# Fitting a minibinder to a carboxypeptidase regulatory-like domain

An exposed methionine lies on a strand of our target, a bacterial carboxypeptidase regulatory-like domain-containing protein, with aromatic residues and an asparagine-bearing loop nearby. A 72-residue minibinder is modelled against this patch. All structures and binding effects here come from scoring computer-generated interfaces, and none is measured.

Target sequence: MSTLLQQAPFFLLLLLFWQSPALGLTLSGVVIDDEETVAGVEIMLTDASNNVVLDSLYTNRKGAFRFSVKPGIFNIGAFKDEYAVNWSRGVAVKDTDISIRIEFTPKAFAEDPLSVSDDCE

Starting binder: SYYIVMLKPSDGDDYVLILNDDDDYELYEVEKDGDDETLILITVIKAGDFKKFSDLVRNAQKLIEDYRKRKQ

Predicted structure:
């Protein structure tokens, strides 16, 4: 009594092989100001053109953050009131988890971006 | 005044946010003329109106869309 078994398993196996679900990868990192971690930083995840804010969260007490993402290229913005806004652009997540380090500069020490914006990279 | 947030729509001009001396964000259109780039001020966005920077950015995206419609 196995007539139905021969047809259904064959089609199900074909669908599984042709449709790989997108797996969530981890894009994580830490925010550092002169070797000290910075907690409570808003981390904003965007598409590569900054057209869409995909997600946002705050760094924990160890200055760490973590996103679950599908493969792609992202920008990561970091904001906290007394600091200059930081952008990590072109972060590529292909097939492995990625960890980055964000260097924060207090506003009091930041240079004028209009005169040296290309040098901030 | 530090750091520029680039807003780059997939179709059209680029847009930037520049922190001013009052800790508010000036929204500019980047007008390209060959190799030169000129910043055209659209408006000033008060940082104090937003709890989250991501909400400020979403507001800027809406202002850009409204601005682009007025240019057409």
């Amino acid at each position: 009594m196995s007539t139905l078994l021969q047809q259904a398993p064959f089609f199900l196996l074909l669908l599984l092989f042709w449709q790989s679900p997108a797996l969530g990868l981890t894009l994580s990192g830490v925010v550092i100001d002169d070797e000290e971690t910075v907690a409570g930083v808003e981390i904003m995840l965007t598409d590569a053109s900054n057209n869409v804010v995909l997600d946002s969260l705050y760094t924990n007490r160890k200055g760490a953050f973590r996103f679950s993402v599908k493969p792609g290229i992202f920008n990561i913005g970091a904001f906290k009131d007394e600091y200059a806004v930081n952008w990590s652009r072109g972060v590529a997540v292909k097939d492995t988890d990625i960890s980055i380090r964000i260097e924060f500069t207090p506003k009091a020490f930041a240079e004028d971006p209009l005169s040296v914006s290309d040098d901030c990279e | 005044s530090y750091y520029i947030v680039m807003l780059k729509p997939s179709d059209g001009d680029d847009y930037v946010l520049i922190l001013n001396d009052d800790d508010d964000y000036e929204l500019y259109e980047v007008e390209k003329d060959g190799d030169d780039e000129t910043l055209i001020l659209i408006t000033v966005i008060k940082a104090g109106d937003f709890k989250k920077f991501s909400d400020l950015v979403r507001n800027a995206q809406k202002l850009i869309e409204d601005y682009r419609k007025r240019k057409q």

The binder's first helix covers target M44 with F53, S54 and V57. Its first strand runs from target V85 and W87 toward the target loop containing S49, N50 and N51.

## The helix and first strand

The first candidate changes Q to E at position 61, where the binder's helix hydrogen-bonds to the backbone of target N50 and N51. Predicted binding is about the same, so Q61 stays. The binder shifts, with E61 bonding to the backbone of target V53 and the first strand gaining hydrogen bonds to target W87 and N51. Gains and losses may cancel.

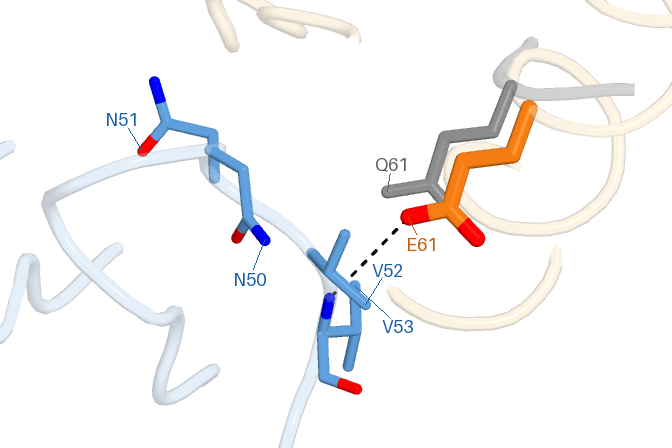
Q to E at position 61, with the old side chain gray, the new one orange, and target N50, N51, V52 and V53 blue. The close-ups each come from a single predicted structure, whose polar contacts are dashed; a bond that most other predictions lack is treated as absent in the text.

Next is V to A at position 57, a helix residue resting on target M44 and V53. The mutation is predicted to diminish binding. No reliable pose emerges, perhaps because this version of the interface needs the valine's nonpolar bulk.

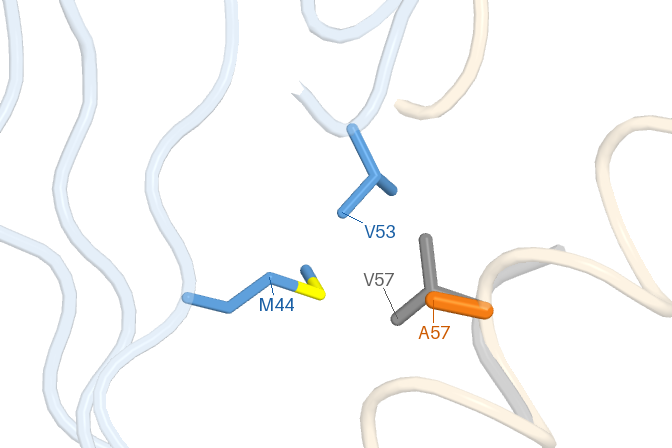
V to A at position 57, beside target M44 and V53.

In the first strand, M to S at position 6 alters a residue whose backbone bonds to target N50. It is predicted to be harmless, and is not kept. Serine loses that bond and only grazes target R89, suggesting that neither the bond nor the long side chain is essential.

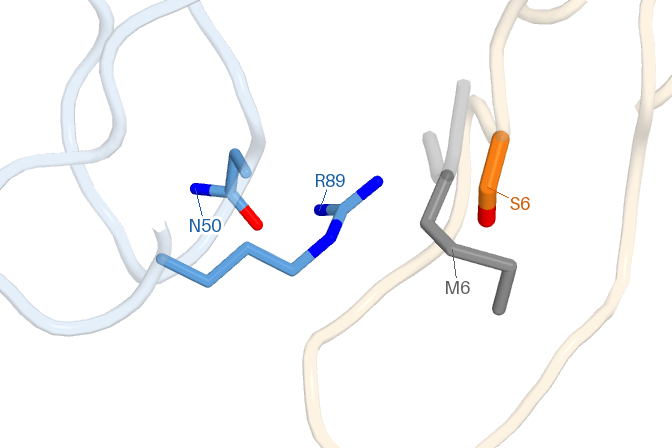
M to S at position 6, with target N50 and R89.

I to V at position 4 shortens a strand residue that brushes target W87 and R89. Predicted binding holds level, and I4 remains. Valine lies against target V85 and makes a backbone hydrogen bond to target W87, which binder F53 now also touches, but these additions bring no evident advantage.

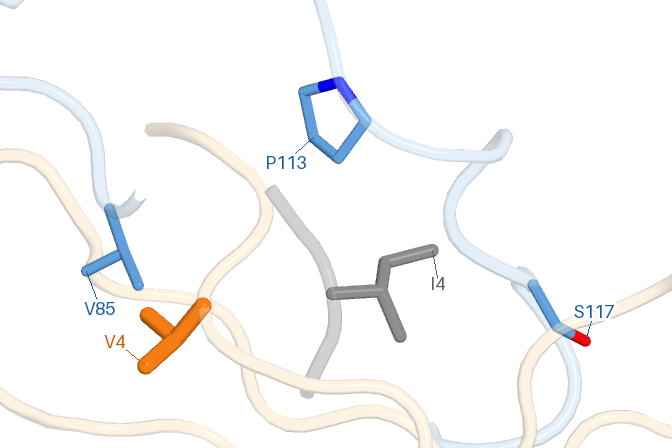
I to V at position 4, with target V85, P113 and S117.

## The interface core and its surroundings

One candidate combines S to M at position 1, P to R at position 9, S to K at position 54 and N to Q at position 59. Binder S54 bonds to target E42 and touches M44, P9 skims target N51, and the others lack steady contacts. The result is a predicted loss, with no dependable pose. Lysine may crowd the helix against the target, although its effect is not isolated.

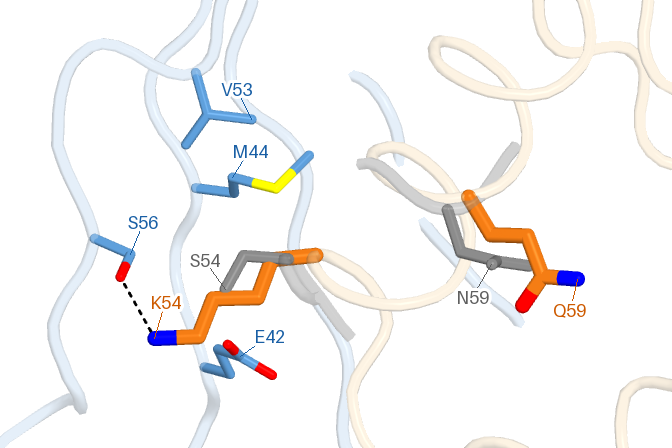
S to K at position 54 and N to Q at position 59, with target E42, M44, V53 and S56.

Another brings V to S at position 5, K to R at position 8 and R to W at position 58. Binder V5 leans on target W87, K8 bonds through its backbone to target S49 and N51, and R58 meets target V53. Predicted binding is weaker and the placement uncertain. Serine could be a poor partner for the tryptophan ring, but either companion mutation could contribute.

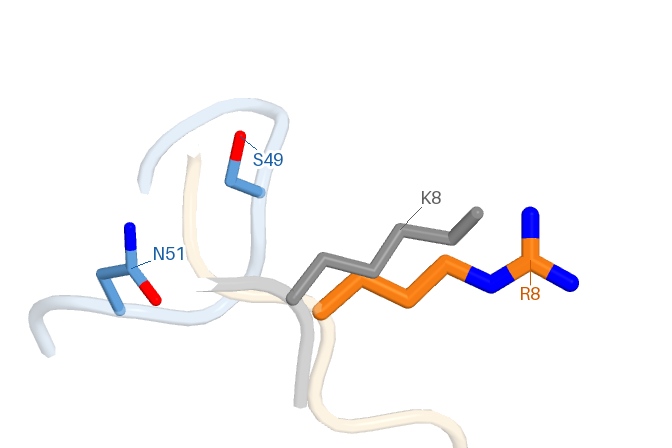
K to R at position 8, overlaid on the earlier pose beside target S49 and N51.

S to N at position 1 changes the binder's tip, which has no lasting target contact. Predicted binding is essentially unchanged, and serine stays. Asparagine finds no partner either, as one might expect of a loose terminus.

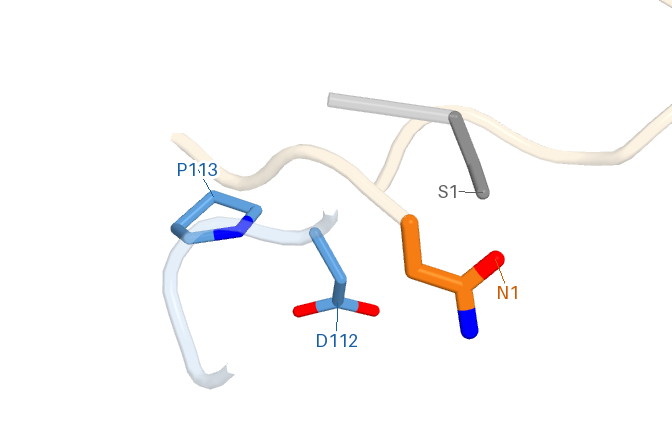
S to N at position 1, near target D112 and P113.

The next candidate carries L to T at position 7, K to N at position 8, S to Q at position 10 and K to W at position 52. The first three original residues line the target's S49 to N51 loop, while K52 lightly contacts target E42 and Y58. It is inferior by the score. With no trustworthy pose, the contacts cannot say why.

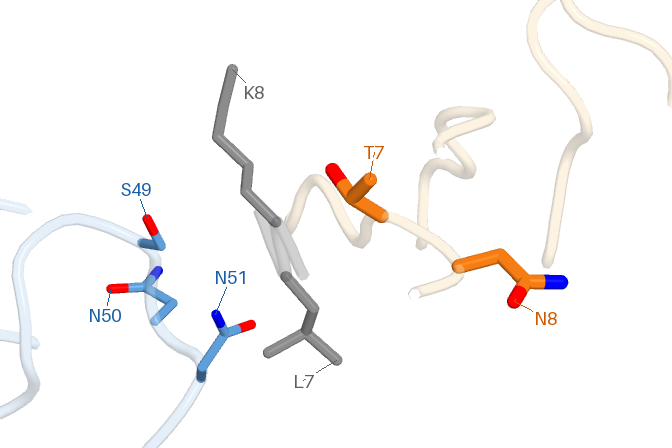
L to T at position 7 and K to N at position 8, overlaid on the earlier pose with target S49, N50 and N51.

L to H at position 7, S to N at position 54 and Q to S at position 61 come together. Binder L7 touches target N50, S54 engages target E42 and M44, and Q61 bonds to the target loop's backbone. The set is predicted to be harmful, and the pose is unresolved. Asparagine may be too large at 54, or serine too short to reach the loop from 61.

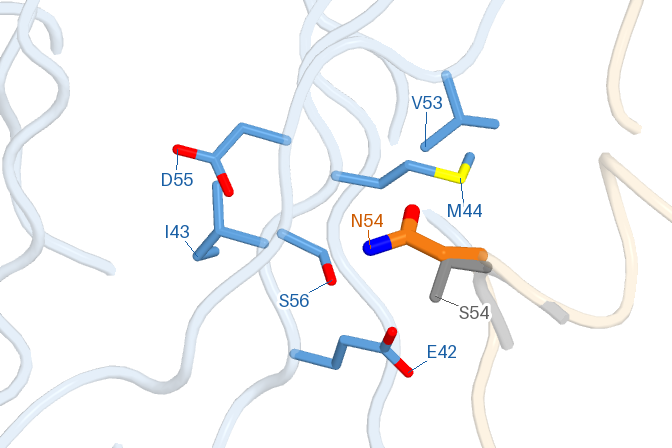
S to N at position 54, overlaid on the earlier pose near target E42, M44, V53 and S56.

## The second strand and the helix face

I to P at position 18 replaces a second-strand residue that just reaches target L114. Predicted binding weakens, and no convincing complex forms. Proline lacks the amide hydrogen used in strand pairing, so damage to the binder's own sheet seems likelier than an effect of that marginal contact.

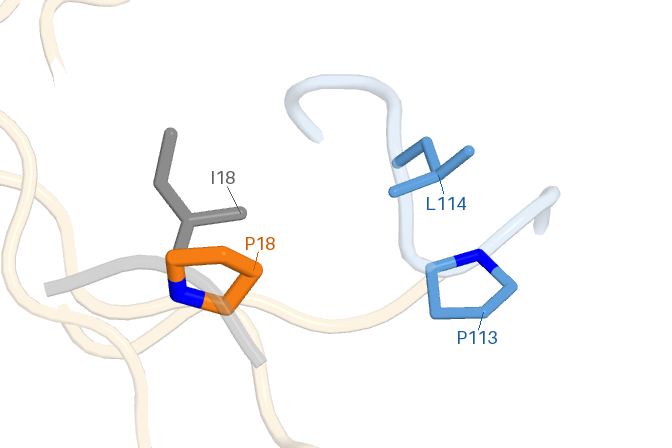
I to P at position 18, near target P113 and L114.

A broader candidate makes M to I at position 6, I to V at position 18, L to K at position 19 and V to M at position 57. Beforehand, M6 bonds to target N50, I18 and L19 graze target L114 and K107 respectively, and V57 covers target M44 and V53. There is no clear predicted change, and none is retained. In a shifted pose, M57 also reaches target W87 and binder K8 forms a salt bridge with target D118. However, K19 approaches target K107, and repulsion may offset those additions.

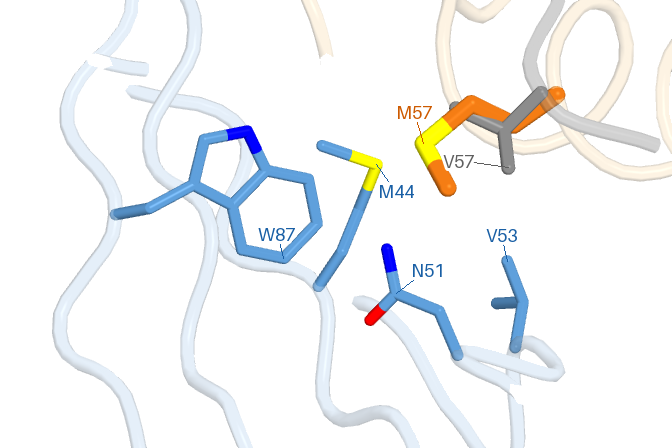
V to M at position 57, with target M44, N51, V53 and W87.

K to A at position 51 removes a charge from a binder loop residue with no stable target partner. The predicted effect is neutral, leaving the starting binder as the best design so far. Alanine likewise stays clear of the target.

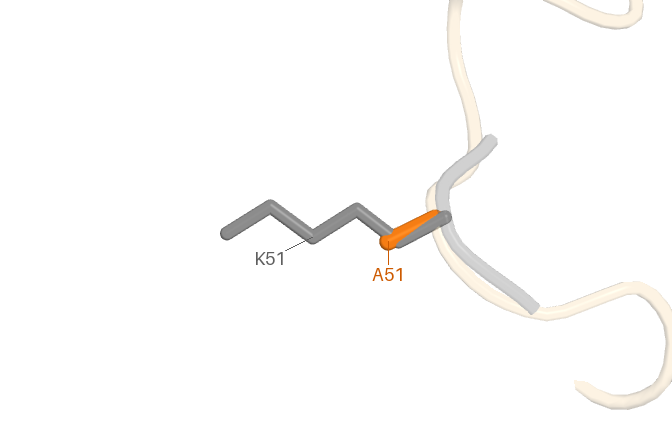
K to A at position 51, with no target residue close enough to draw.

## Around target M44 and W87

Now V to Y at position 5 joins K to R at position 52 and Q to E at position 61. Binder V5 contacts target W87, K52 brushes target E42 and Y58, and Q61 bonds to the backbone of target N50 and N51. Together they are predicted to boost binding, and this becomes the best design so far.

The pose shifts, and Y5 spans target M44, N51 and W87 while bonding to the N51 backbone. R52 bonds to target S56 and lies against Y58, and E61 touches target V52 and bonds to the V53 backbone. The binder's strand gains backbone bonds to target W87 and N51. Since E61 alone makes little difference, the benefit plausibly involves tyrosine's broad ring, arginine's flat hydrogen-bonding end group, or the combination.

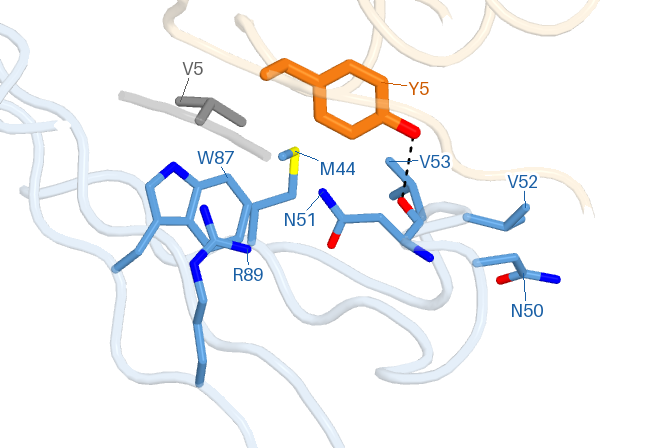
V to Y at position 5, with target M44, N51, V53 and W87.

On this background, V to A at position 57 again trims the side chain lying on target M44 and V53. This time predicted binding is stronger, and the mutation is kept. Alanine retains the M44 contact, and binder K8 gains a backbone bond to target N50. With Y5 now covering M44 too, valine's bulk may be unnecessary, letting a smaller residue ease the fit.

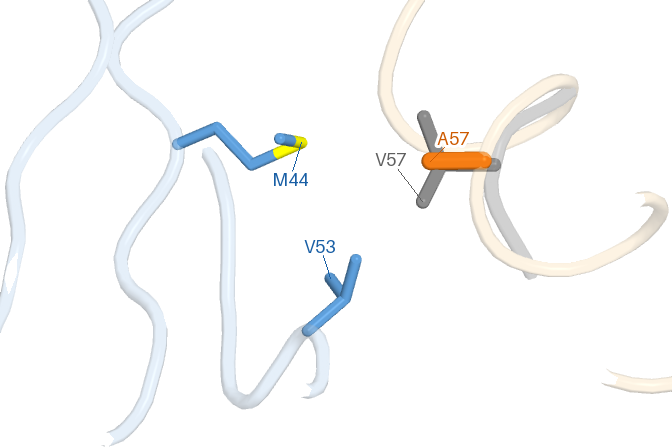
V to A at position 57, against target M44 and V53.

The following candidate has I to V at position 4, L to V at position 7, E to D at position 26 and V to T at position 44. Binder I4 touches target V85 and bonds to W87, L7 rests on target V52, and the other two have no regular contact. It is superior by the score, and all four carry forward. V4 preserves its contacts, V7 only skims target N50, and D26 and T44 stay off the interface, while K8 loses its newly gained bond. These contacts do not explain the improvement.

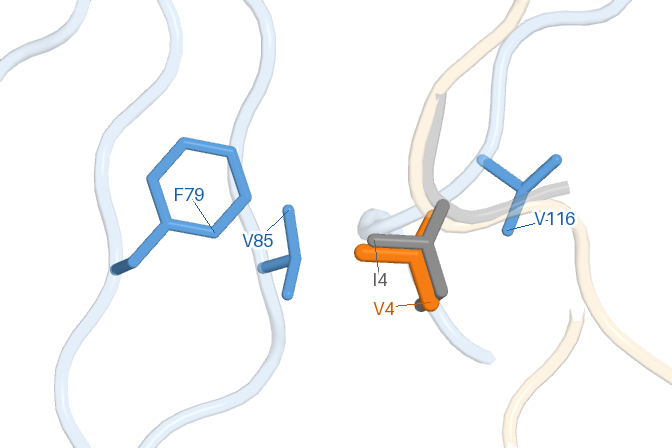
I to V at position 4, with target F79, V85 and V116.

## The start of the helix

S to A at position 54 removes a hydroxyl that bonds to target E42 and S56, on a residue also touching target M44. The mutation is predicted to be helpful and is adopted. Alanine keeps the backbone bond to E42 and the M44 contact. Its helix preference and lower cost of burial may outweigh the lost hydrogen bonds.

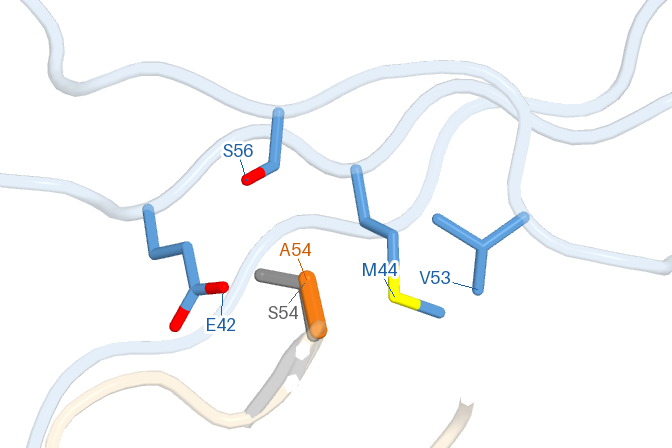
S to A at position 54, with target E42, M44, V53 and S56.

Then come K to G at position 8, R to M at position 52, F to W at position 53 and A to L at position 57. Binder K8 pairs backbones with target N50, R52 engages target S56 and Y58, F53 meets target E42, M44 and F79, and A57 sits on M44. The predicted loss is large, and the set is dropped. No credible pose remains. Larger residues may overcrowd M44, though glycine's flexibility or the missing arginine could also matter.

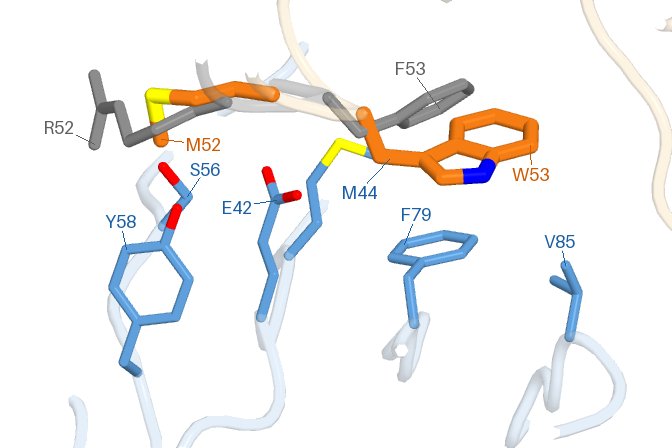
F to W at position 53 and R to M at position 52, with target E42, M44, S56, Y58 and F79.

Another candidate combines V to E at position 7, A to S at position 54 and N to E at position 59. Binder V7 grazes target N50 and V52, A54 contacts target E42 and M44, and N59 has no steady partner. Predicted binding is far weaker, with no well-defined pose. Restoring serine undoes a gain, but earlier designs dock with it, so the added negative charges may contribute against this acidic target.

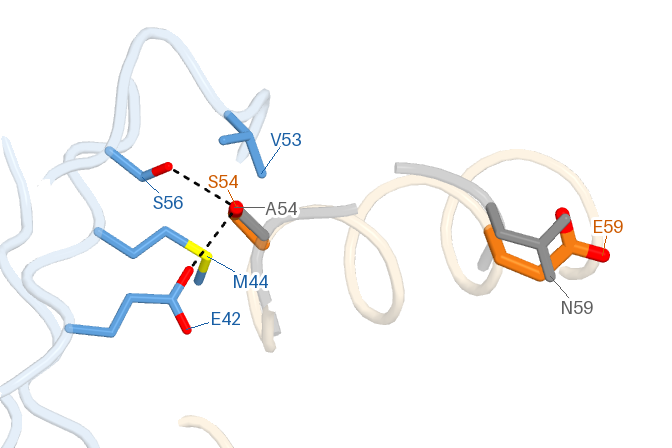
A to S at position 54 and N to E at position 59, with target E42, M44, V53 and S56.

## The whole interface

The best design overall is the one produced by S to A at position 54. It carries V4, Y5, V7, D26, T44, R52, A54, A57 and E61. Its interface is confidently modelled, and its predicted binding is far stronger than the starting binder's.

Final binder: SYYVYMVKPSDGDDYVLILNDDDDYDLYEVEKDGDDETLILITTIKAGDFKRFADLARNAEKLIEDYRKRKQ

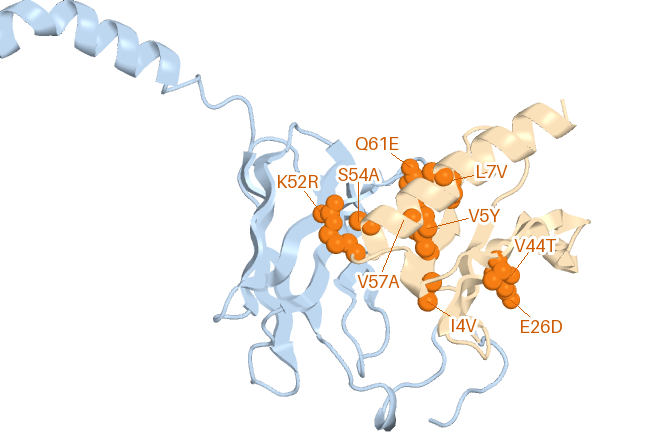
The final complex, with the target pale blue, the binder pale orange and side chains that differ from the start as orange spheres.

The predictions favor a binder that surrounds target M44 with aromatic and small side chains. Tyrosine at 5 bridges to target W87 and N51, phenylalanine at 53 reaches target F79, and alanines at 54 and 57 sit against the methionine. Alanine at 57 is favored only after Y5, R52 and E61 are in place.

Around this core, the favored design uses arginine at 52 for target S56 and Y58, and arginine at 58 and glutamate at 61 for target V53. Backbone hydrogen bonds from positions 4, 6 and 8 hold the first strand and its adjoining loop against the target. The predictions disfavor proline at 18 in the second strand. More tentatively, because these mutations come in groups, they argue against extra bulk at 53 and 54, a small polar residue at 5, and new acidic residues at 7 and 59.